Scientist: The binder covers a mostly helical surface, edged by strands and loops, on a tetratricopeptide repeat protein from Polyangium spumosum.

The target is: MHEPNDEPSAGDEPELCWSCRENEATDPFAYRGGPITLVCARCLEWLRLRDELEQVCSRSLELTELGRFDEALACLDAFSKKSDHCDPSREFARGCARYRAMILCDAGRYAEAEQACEAWAQLGFRSAWERREHGLEKARVLVALGRPREALAAIEEALGHRDTYLLDIGEPLVALVELSGELGQPVDPKWRGLAAAVSEAYGIEMPAHDSLEKIMLALAETTKQLLPKRARDAYHVGAGEDTP

The starting minibinder is: SRKRILKQFKNILYMERNDKEYFKDTYSEENPELFKQYLEAIKKYVEKKYKEAIEELKDNFDKKDEKTILVMRILELEYKDFIKEIEDNKNKN

A model of the two together, with the target as the first chain:
Amino acid sequence: MHEPNDEPSAGDEPELCWSCRENEATDPFAYRGGPITLVCARCLEWLRLRDELEQVCSRSLELTELGRFDEALACLDAFSKKSDHCDPSREFARGCARYRAMILCDAGRYAEAEQACEAWAQLGFRSAWERREHGLEKARVLVALGRPREALAAIEEALGHRDTYLLDIGEPLVALVELSGELGQPVDPKWRGLAAAVSEAYGIEMPAHDSLEKIMLALAETTKQLLPKRARDAYHVGAGEDTP
Amino acid sequence: SRKRILKQFKNILYMERNDKEYFKDTYSEENPELFKQYLEAIKKYVEKKYKEAIEELKDNFDKKDEKTILVMRILELEYKDFIKEIEDNKNKN
Repeated sequence: MHEPNDEPSAGDEPELCWSCRENEATDPFAYRGGPITLVCARCLEWLRLRDELEQVCSRSLELTELGRFDEALACLDAFSKKSDHCDPSREFARGCARYRAMILCDAGRYAEAEQACEAWAQLGFRSAWERREHGLEKARVLVALGRPREALAAIEEALGHRDTYLLDIGEPLVALVELSGELGQPVDPKWRGLAAAVSEAYGIEMPAHDSLEKIMLALAETTKQLLPKRARDAYHVGAGEDTP
Repeated sequence: SRKRILKQFKNILYMERNDKEYFKDTYSEENPELFKQYLEAIKKYVEKKYKEAIEELKDNFDKKDEKTILVMRILELEYKDFIKEIEDNKNKN
């Protein structure tokens, strides 16, 4: 009888990891209760860490609400150490850095929060949404440090990035208007069209503190209906003309 | 606080948008049915978190307080916007 075929064939090939397509699949896994996939041990570890990251971050915010800031930071630090060996995209590092900045700021540890914002920025941003969240957090920290001009610059830089989600820019826009008013400066003309479009679309007089929540509600209402078209038009005229 | 509940939910949406992009990059062309199943799993997870956020607001704050009503409305609109995004991605295969 012919000796066994040593070359791979369709019927004899090992099942490759569905995630990386490079290593032999050895483990079934259901990410967040989704479908079972076959993955290698390395991808299994990475997928479990992705699933864990959200839970760790949510727990850290709950501890922060209770005033247990050091415990919240310890949860993030433990996860960061645990996940460092399996973070080629630096996604876990970015997630931990983001939450660390938010928690330090809530704890009133503003110098450390500024350092955390810088560490987060040094890891790079994946989206306009993340750039805006970073700018808002940086501005919050800078205001608390008595540096409102730098806070304004951070918000303006964040708003300069392209994005189609108008709701993501409502909070930074309100903060921009409030800081400009505090500094006795007019809002930069390039943002006036977007601010006017937001105010008109939502019927909200800016910049009241209560108006952030009302602006977010109005943005979400308009997004539900027709806001993306109107906001995109205003964004292109007033704020969103920049290219990378 | 109301702001913490809102921030927590918005962050969940951010993380789940990242997961959506990962699954799109990994599966959408080579296994579109698996991609759709992952999108459904993401949708169900976000629905669970949305309901938890709403219940926490109702349990800890006056339901008739204007700020509570506003935050609950923002959560609902954020949730519905995310669900529309997920459903649009399921239909692009």

Colleague: All structures and binding outcomes here are computed, not measured. Each design is compared with the working design, the best so far. Mutated residues belong to the binder, and the partners they touch to the target.

Scientist: Leu77, in the binder's third helix, rests against target Ala220 and Lys224. How does lysine in its place affect recognition?

Colleague: Predicted recognition is essentially the same. The binder shifts and the lysine meets Leu167, near Arg232, so the old contacts seem dispensable.

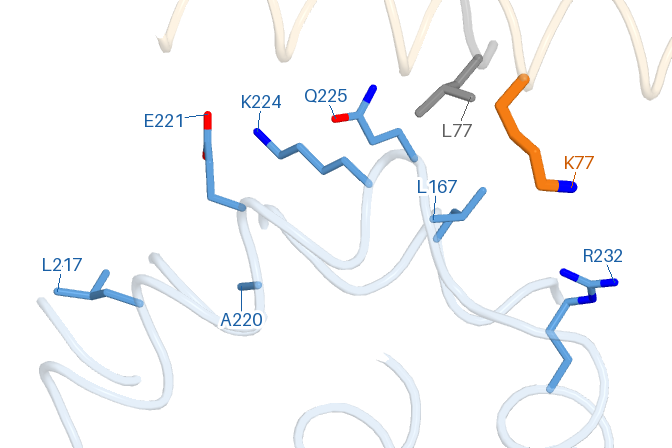
Lysine replacing Leu77 near target Leu167 and Lys224, with the old side chain gray, the new orange and target residues blue. These views use one predicted model apiece and draw its polar contacts as dashes; a bond that most other predictions lack is treated as absent in the text.

Scientist: Tyr14, in the first helix, touches target Trp129 and hydrogen-bonds to Glu130. Does tryptophan in its place reduce affinity?

Colleague: No, predicted affinity holds. Tryptophan keeps both partners and reaches Gly95, apparently doing much the same job.

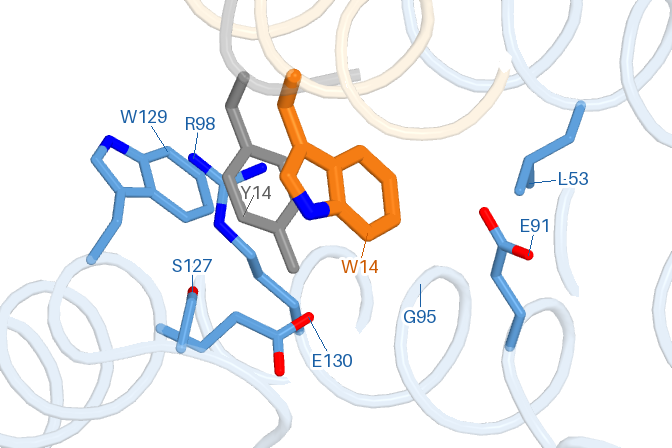
Tryptophan replacing Tyr14 near target Gly95, Trp129 and Glu130.

Scientist: In the second helix, Tyr38 lies against target Tyr31 and Pro35, and Tyr45 against Arg32 and Glu54. Would binding strengthen with isoleucine in place of Tyr38, glutamine for Tyr45, asparagine for Tyr14 and tyrosine for the peripheral Lys67?

Colleague: No, modelled binding stays about level. The replaced tyrosines' hydrogen bonds go, but some packing survives, and Tyr67 reaches target Gln225 and Leu226. Gains may offset losses.

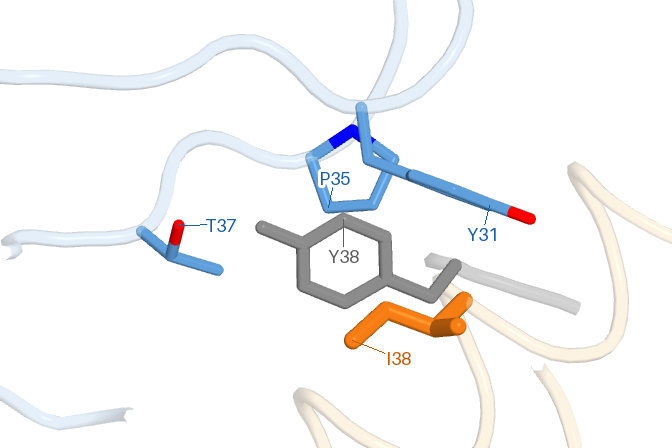
Isoleucine replacing Tyr38 near target Tyr31, Pro35 and Thr37.

Scientist: Glu16 pairs with target Arg32, while Lys49 and Glu85 have no steady partners. Does the complex strengthen or weaken with aspartate in place of Glu16, arginine for Tyr38, glutamate for Lys49 and leucine for Glu85?

Colleague: Neither, in the predictions. Aspartate preserves the salt bridge and Arg38 packs against target Trp18 and Tyr31, which may suffice. The starting sequence remains the working design.

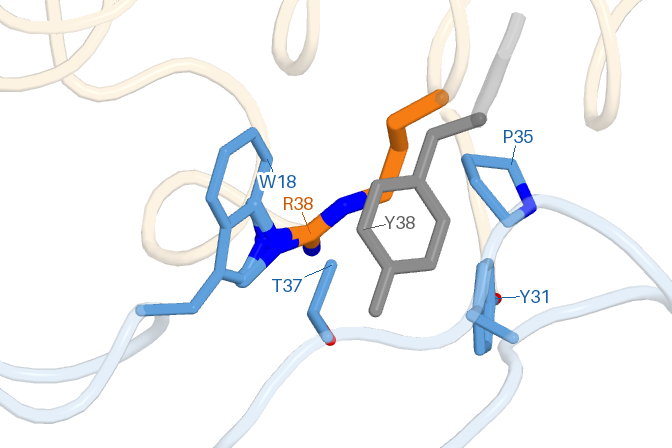
Arginine replacing Tyr38 near target Trp18 and Tyr31.

Scientist: Met15 sits against target Leu53 and Glu54. Does phenylalanine in its place impair binding?

Colleague: No, it improves predicted binding and enters the working design. The ring keeps those neighbors and adds Cys57 and Tyr99, probably filling this largely nonpolar patch better than flexible methionine.

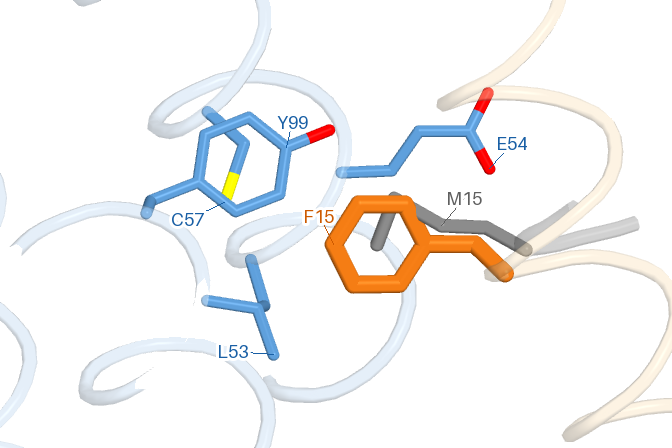
Phenylalanine replacing Met15 among target Leu53, Glu54, Cys57 and Tyr99.

Scientist: Tyr27 leans on target Trp18. What does leucine in its place do to recognition?

Colleague: Modelled recognition hardly changes, so tyrosine stays. Leucine also covers Trp18, suggesting that nonpolar contact is enough.

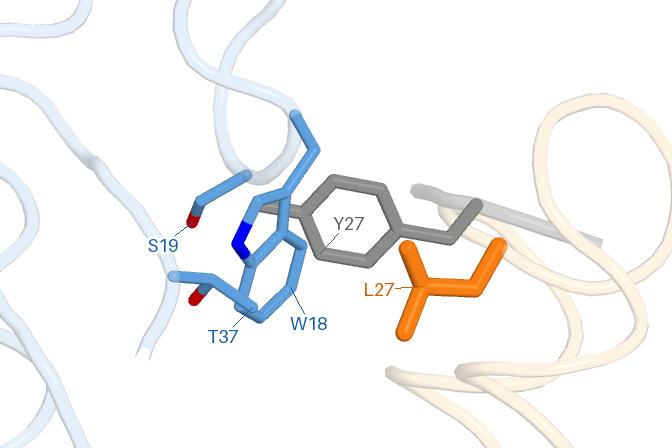
Leucine replacing Tyr27 beside target Trp18.

Scientist: Tyr22 contacts target Trp46, Leu47 and Arg50 and hydrogen-bonds to Ser19. Ser1 bonds to Glu65, Lys10 pairs with Asp168 and Glu171, and Leu70 is now free. Does affinity fall with glutamate in place of Tyr22, asparagine for Ser1, histidine for Lys10 and arginine for Leu70?

Colleague: Yes, predicted affinity falls. Glu22 pairs with target Arg126 but approaches the like-charged Glu91, and the bonds at positions 1 and 10 vanish. Any of these could contribute.

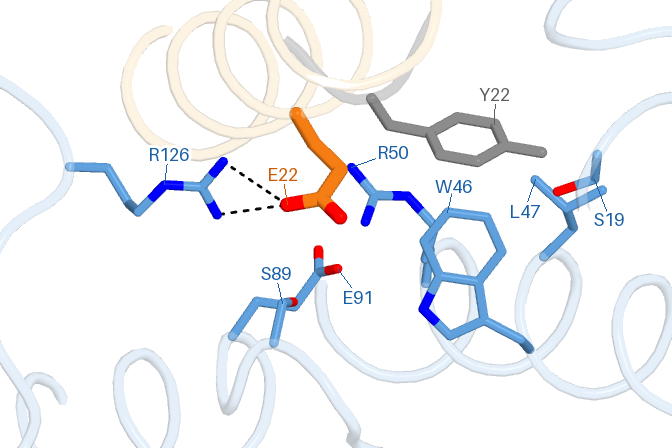
Glutamate replacing Tyr22 near target Trp46, Arg50, Glu91 and Arg126.

Scientist: Leu77 now touches target Tyr202, Asp81 grazes Leu166, and Glu66 has no steady partner. Would binding strengthen with asparagine in place of Tyr22, aspartate for Glu66, isoleucine for Leu77 and glutamate for Asp81?

Colleague: No, it is predicted to weaken. Asn22 hardly reaches target Trp46. The other mutations are conservative, so the missing ring is the likeliest cause, though it isn't isolated.

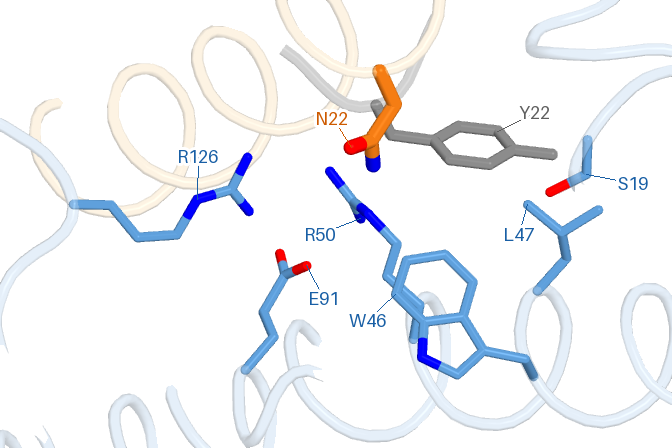
Asparagine replacing Tyr22 near target Trp46, Glu91 and Arg126.

Scientist: Arg4 and Lys7 pair with target Glu65 and Asp106 respectively, Ile42 touches Tyr31, and the loop residue Glu30 is free. Do tyrosine in place of Arg4, arginine for Lys7, tyrosine for Glu30 and valine for Ile42 strengthen or weaken the complex?

Colleague: They strengthen the modelled complex, and all are carried forward. Tyr4 lies across target Leu61, Glu62 and Glu65, and Tyr30 reaches Trp18 and Arg21, while Arg7 and Val42 keep the old partners. Added aromatic packing may outweigh the lost salt bridge.

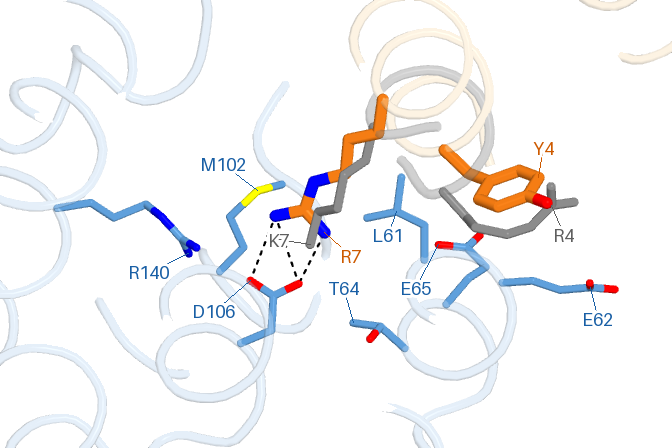
Tyrosine replacing Arg4 and arginine replacing Lys7 near target Leu61, Glu65 and Asp106.

Scientist: Tyr14 now nestles among target Gly95, Arg98, Tyr99, Trp129 and Glu130. Does glutamate in its place impair binding?

Colleague: Yes, predicted binding is severely impaired. Glutamate pairs with Arg98 but otherwise keeps only Trp129. Since neutral asparagine was tolerated alongside other mutations, a partly buried negative charge near Glu130 may matter more than the lost ring.

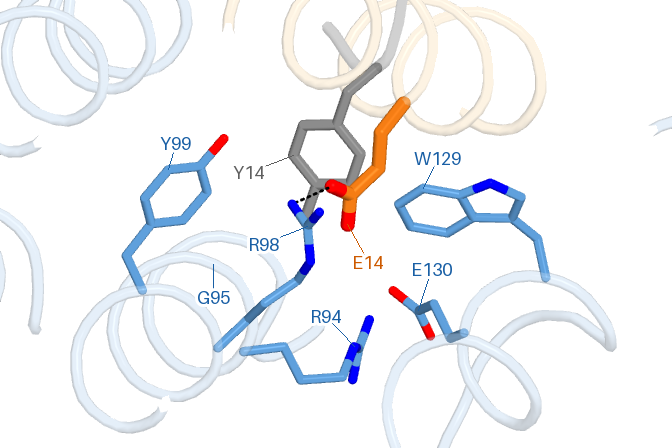
Glutamate replacing Tyr14 near target Arg98, Trp129 and Glu130.

Scientist: Arg7 touches target Leu61 and pairs with Asp106, despite nearby Arg140. How does phenylalanine in its place affect recognition?

Colleague: Predicted recognition suffers badly. The ring contacts Leu61, Arg98, Tyr99 and Met102, but the salt bridge is gone and the binder shifts. Extra packing apparently cannot replace that charge pair.

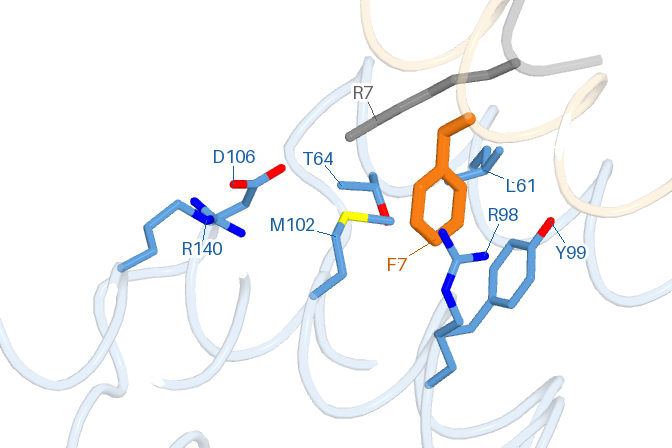
Phenylalanine replacing Arg7 near target Leu61, Met102 and Asp106.

Scientist: Phe15 occupies the target's Leu53 patch, Arg17 lies on Trp129, Tyr38 covers Tyr31 and Pro35, and Ala41 grazes Tyr31. Does affinity drop with tyrosine in place of Phe15, asparagine for Arg17, glutamate for Tyr38 and glycine for Ala41?

Colleague: Yes, predicted affinity drops sharply. Tyr15 loses target Leu53, and the other three make little or no contact. Packing thins in several places, and glycine may also loosen the helix.

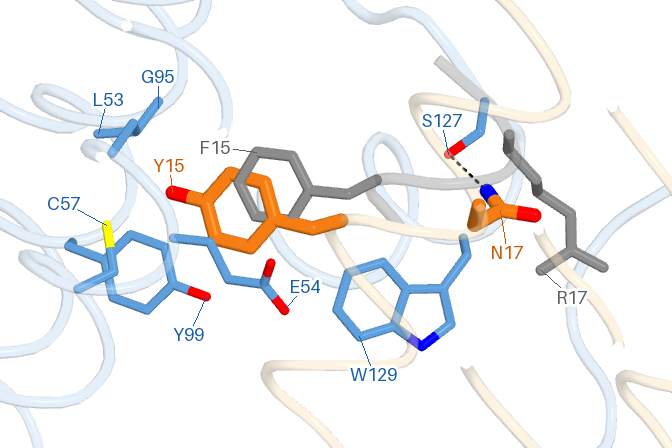
Tyrosine replacing Phe15 and asparagine replacing Arg17 near target Leu53, Cys57 and Trp129.

Scientist: Asn11 hydrogen-bonds to target Tyr99, Glu16 pairs with Arg32, Tyr45 also touches Arg32, and Ile74 meets Tyr202. Would binding strengthen with leucine in place of Asn11, Glu16 and Ile74, plus glutamate for Tyr45?

Colleague: Yes, predicted binding strengthens, making this the working design. Leu11 fits among target Cys57, Ser58, Leu61 and Tyr99, plausibly suiting a nonpolar residue. Glu45 takes over the Arg32 salt bridge, Leu16 packs against that arginine, and Leu74 meets Glu171. The credit can't be divided.

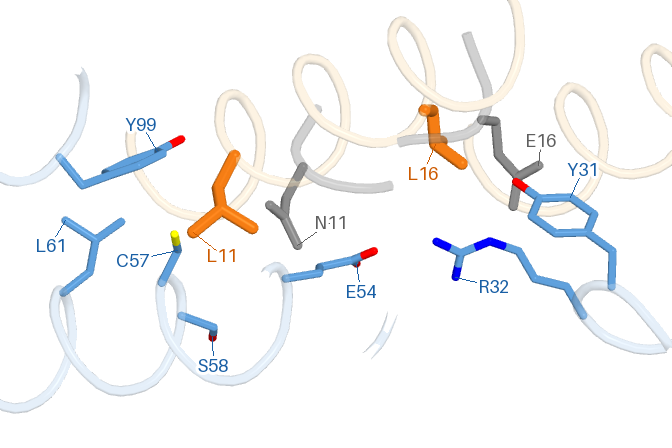
Leucines replacing Asn11 and Glu16 near target Arg32, Cys57, Leu61 and Tyr99.

Scientist: Phe23 touches target Tyr31, Glu78 bonds to Trp129 and Arg132, and Glu76 brushes Lys224. Do leucine in place of Phe23, alanine for Glu78, and glycine for both Leu74 and Glu76 strengthen or weaken the complex?

Colleague: They weaken it in the model. None of the replacements holds a steady contact, probably being too short, and the glycines could destabilize the third helix.

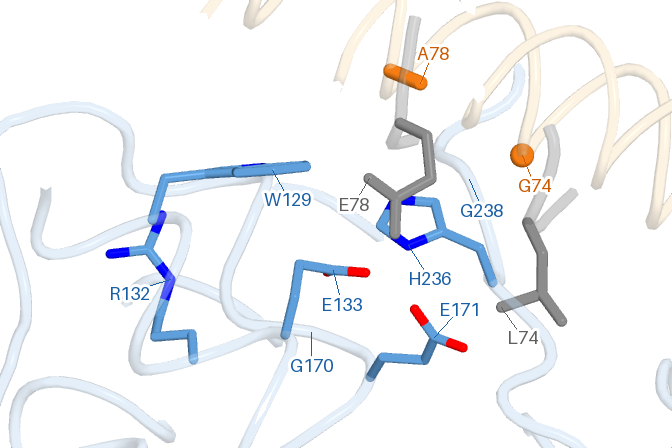
Alanine replacing Glu78 and glycine replacing Leu74 near target Trp129, Arg132 and Glu171.

Scientist: Arg73 rests on target Ala220 and pairs with Glu221. Does lysine in its place impair binding?

Colleague: No, predicted binding is intact, and arginine stays. Lysine merely skims Ile204 and Glu205, so that salt bridge seems to contribute little.

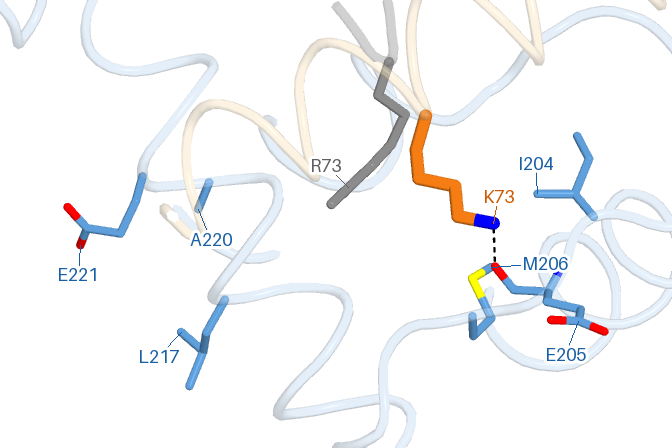
Lysine replacing Arg73 near target Ile204, Glu205 and Glu221.

Scientist: Thr26 contacts target Ser19 and Arg21, and Asp88 hydrogen-bonds to Tyr165. What happens to recognition with lysine in place of Thr26, tyrosine for Glu45, isoleucine for Glu76 and glutamate for Asp88?

Colleague: Predicted recognition suffers greatly. Lys26 scarcely touches its neighbors, the Tyr165 bond disappears, and Tyr45 cannot pair with target Arg32. That loss may hurt more now that binder position 16 is leucine.

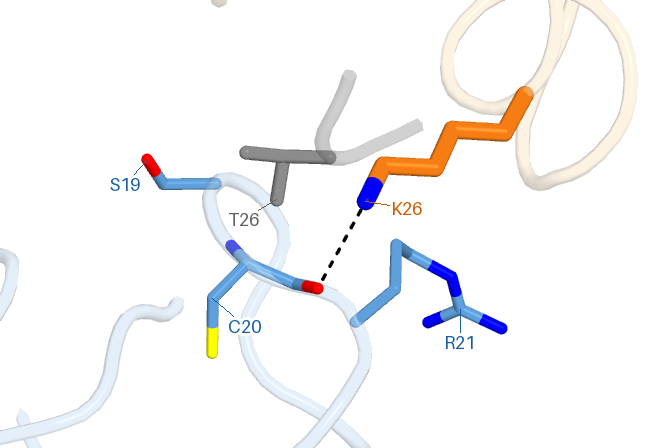
Lysine replacing Thr26 near target Ser19 and Arg21, with the old binder laid onto the new pose.

Scientist: Arg7 still pairs with target Asp106, and Phe15 touches Leu53. Is affinity reduced by histidine in place of Arg7, tyrosine for Phe15, lysine for Arg17 and serine for Asp88?

Colleague: Yes, predicted affinity is much lower. Tyr15 and Lys17 keep the old contacts, but His7 loses target Asp106 and Ser88 loses Tyr165. The missing salt bridge echoes phenylalanine at position 7, though burying tyrosine's hydroxyl might also cost something.

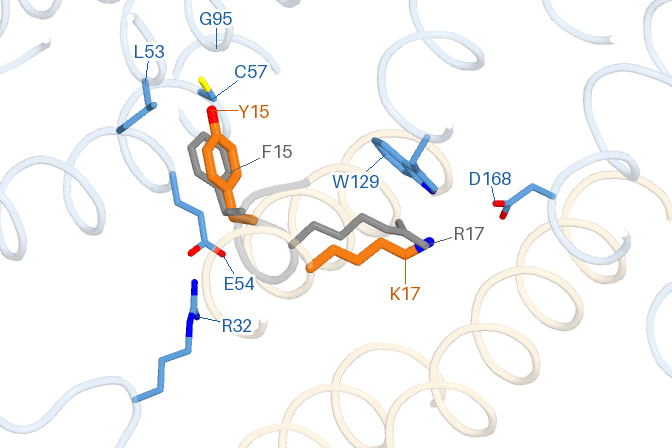
Tyrosine replacing Phe15 and lysine replacing Arg17 near target Leu53, Cys57 and Trp129.

Scientist: Ile12 grazes target Glu54, and Tyr14 now hydrogen-bonds to the Gly95 backbone. Would binding strengthen with glutamate in place of both, asparagine for Phe15 and phenylalanine for Tyr38?

Colleague: No, modelled binding weakens. Phe38 keeps its packing, but Glu12 has no steady partner and Asn15 retains only target Glu54. Glu14 again pairs with Arg98, apparently without compensating. The contacts don't explain why it fared worse alone.

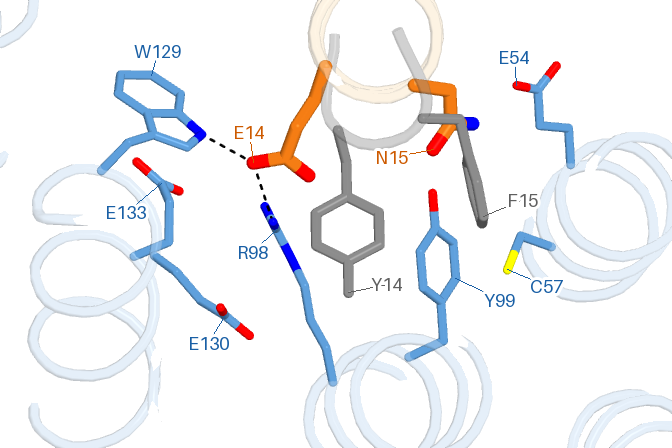
Glutamate replacing Tyr14 and asparagine replacing Phe15 near target Glu54, Arg98 and Trp129.

Scientist: Which design comes out best overall?

Colleague: The working design that introduced Leu11, Leu16, Glu45 and Leu74, on top of Tyr4, Arg7, Phe15, Tyr30 and Val42. It is predicted to bind far better than the start, with a confidently modelled interface.

Its sequence is: SRKYILRQFKLILYFLRNDKEYFKDTYSEYNPELFKQYLEAVKKEVEKKYKEAIEELKDNFDKKDEKTILVMRLLELEYKDFIKEIEDNKNKN

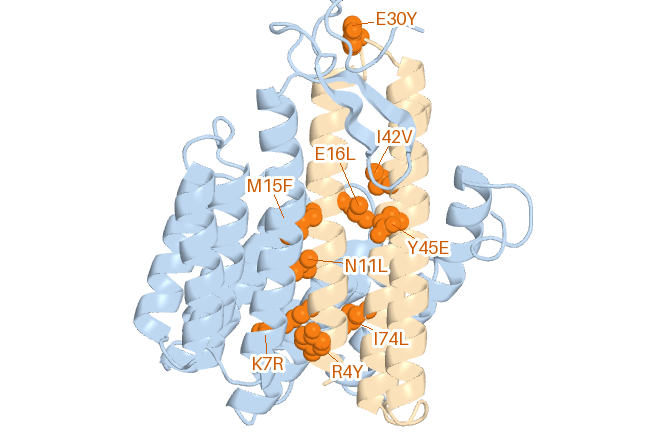
The final complex, with the target pale blue, the binder pale orange and side chains that differ from the start as orange spheres.

Scientist: So what does this target want from a binder?

Colleague: The predictions favor an interface carried mainly by the first helix: phenylalanine at 15 against target Leu53 and Cys57, a positive side chain at 7 for Asp106, and an aromatic at 14 beside Trp129. Evidence from combined mutations also supports tyrosines at 4, 22 and 30, leucine at 11, and an acid within reach of target Arg32. Binder positions 27, 73 and 77 look more forgiving.

The predictions argue against glutamate at 14 and giving up the charge at 7, and more tentatively against shrinking the rings at 15 and 22 or putting glycines in the helices.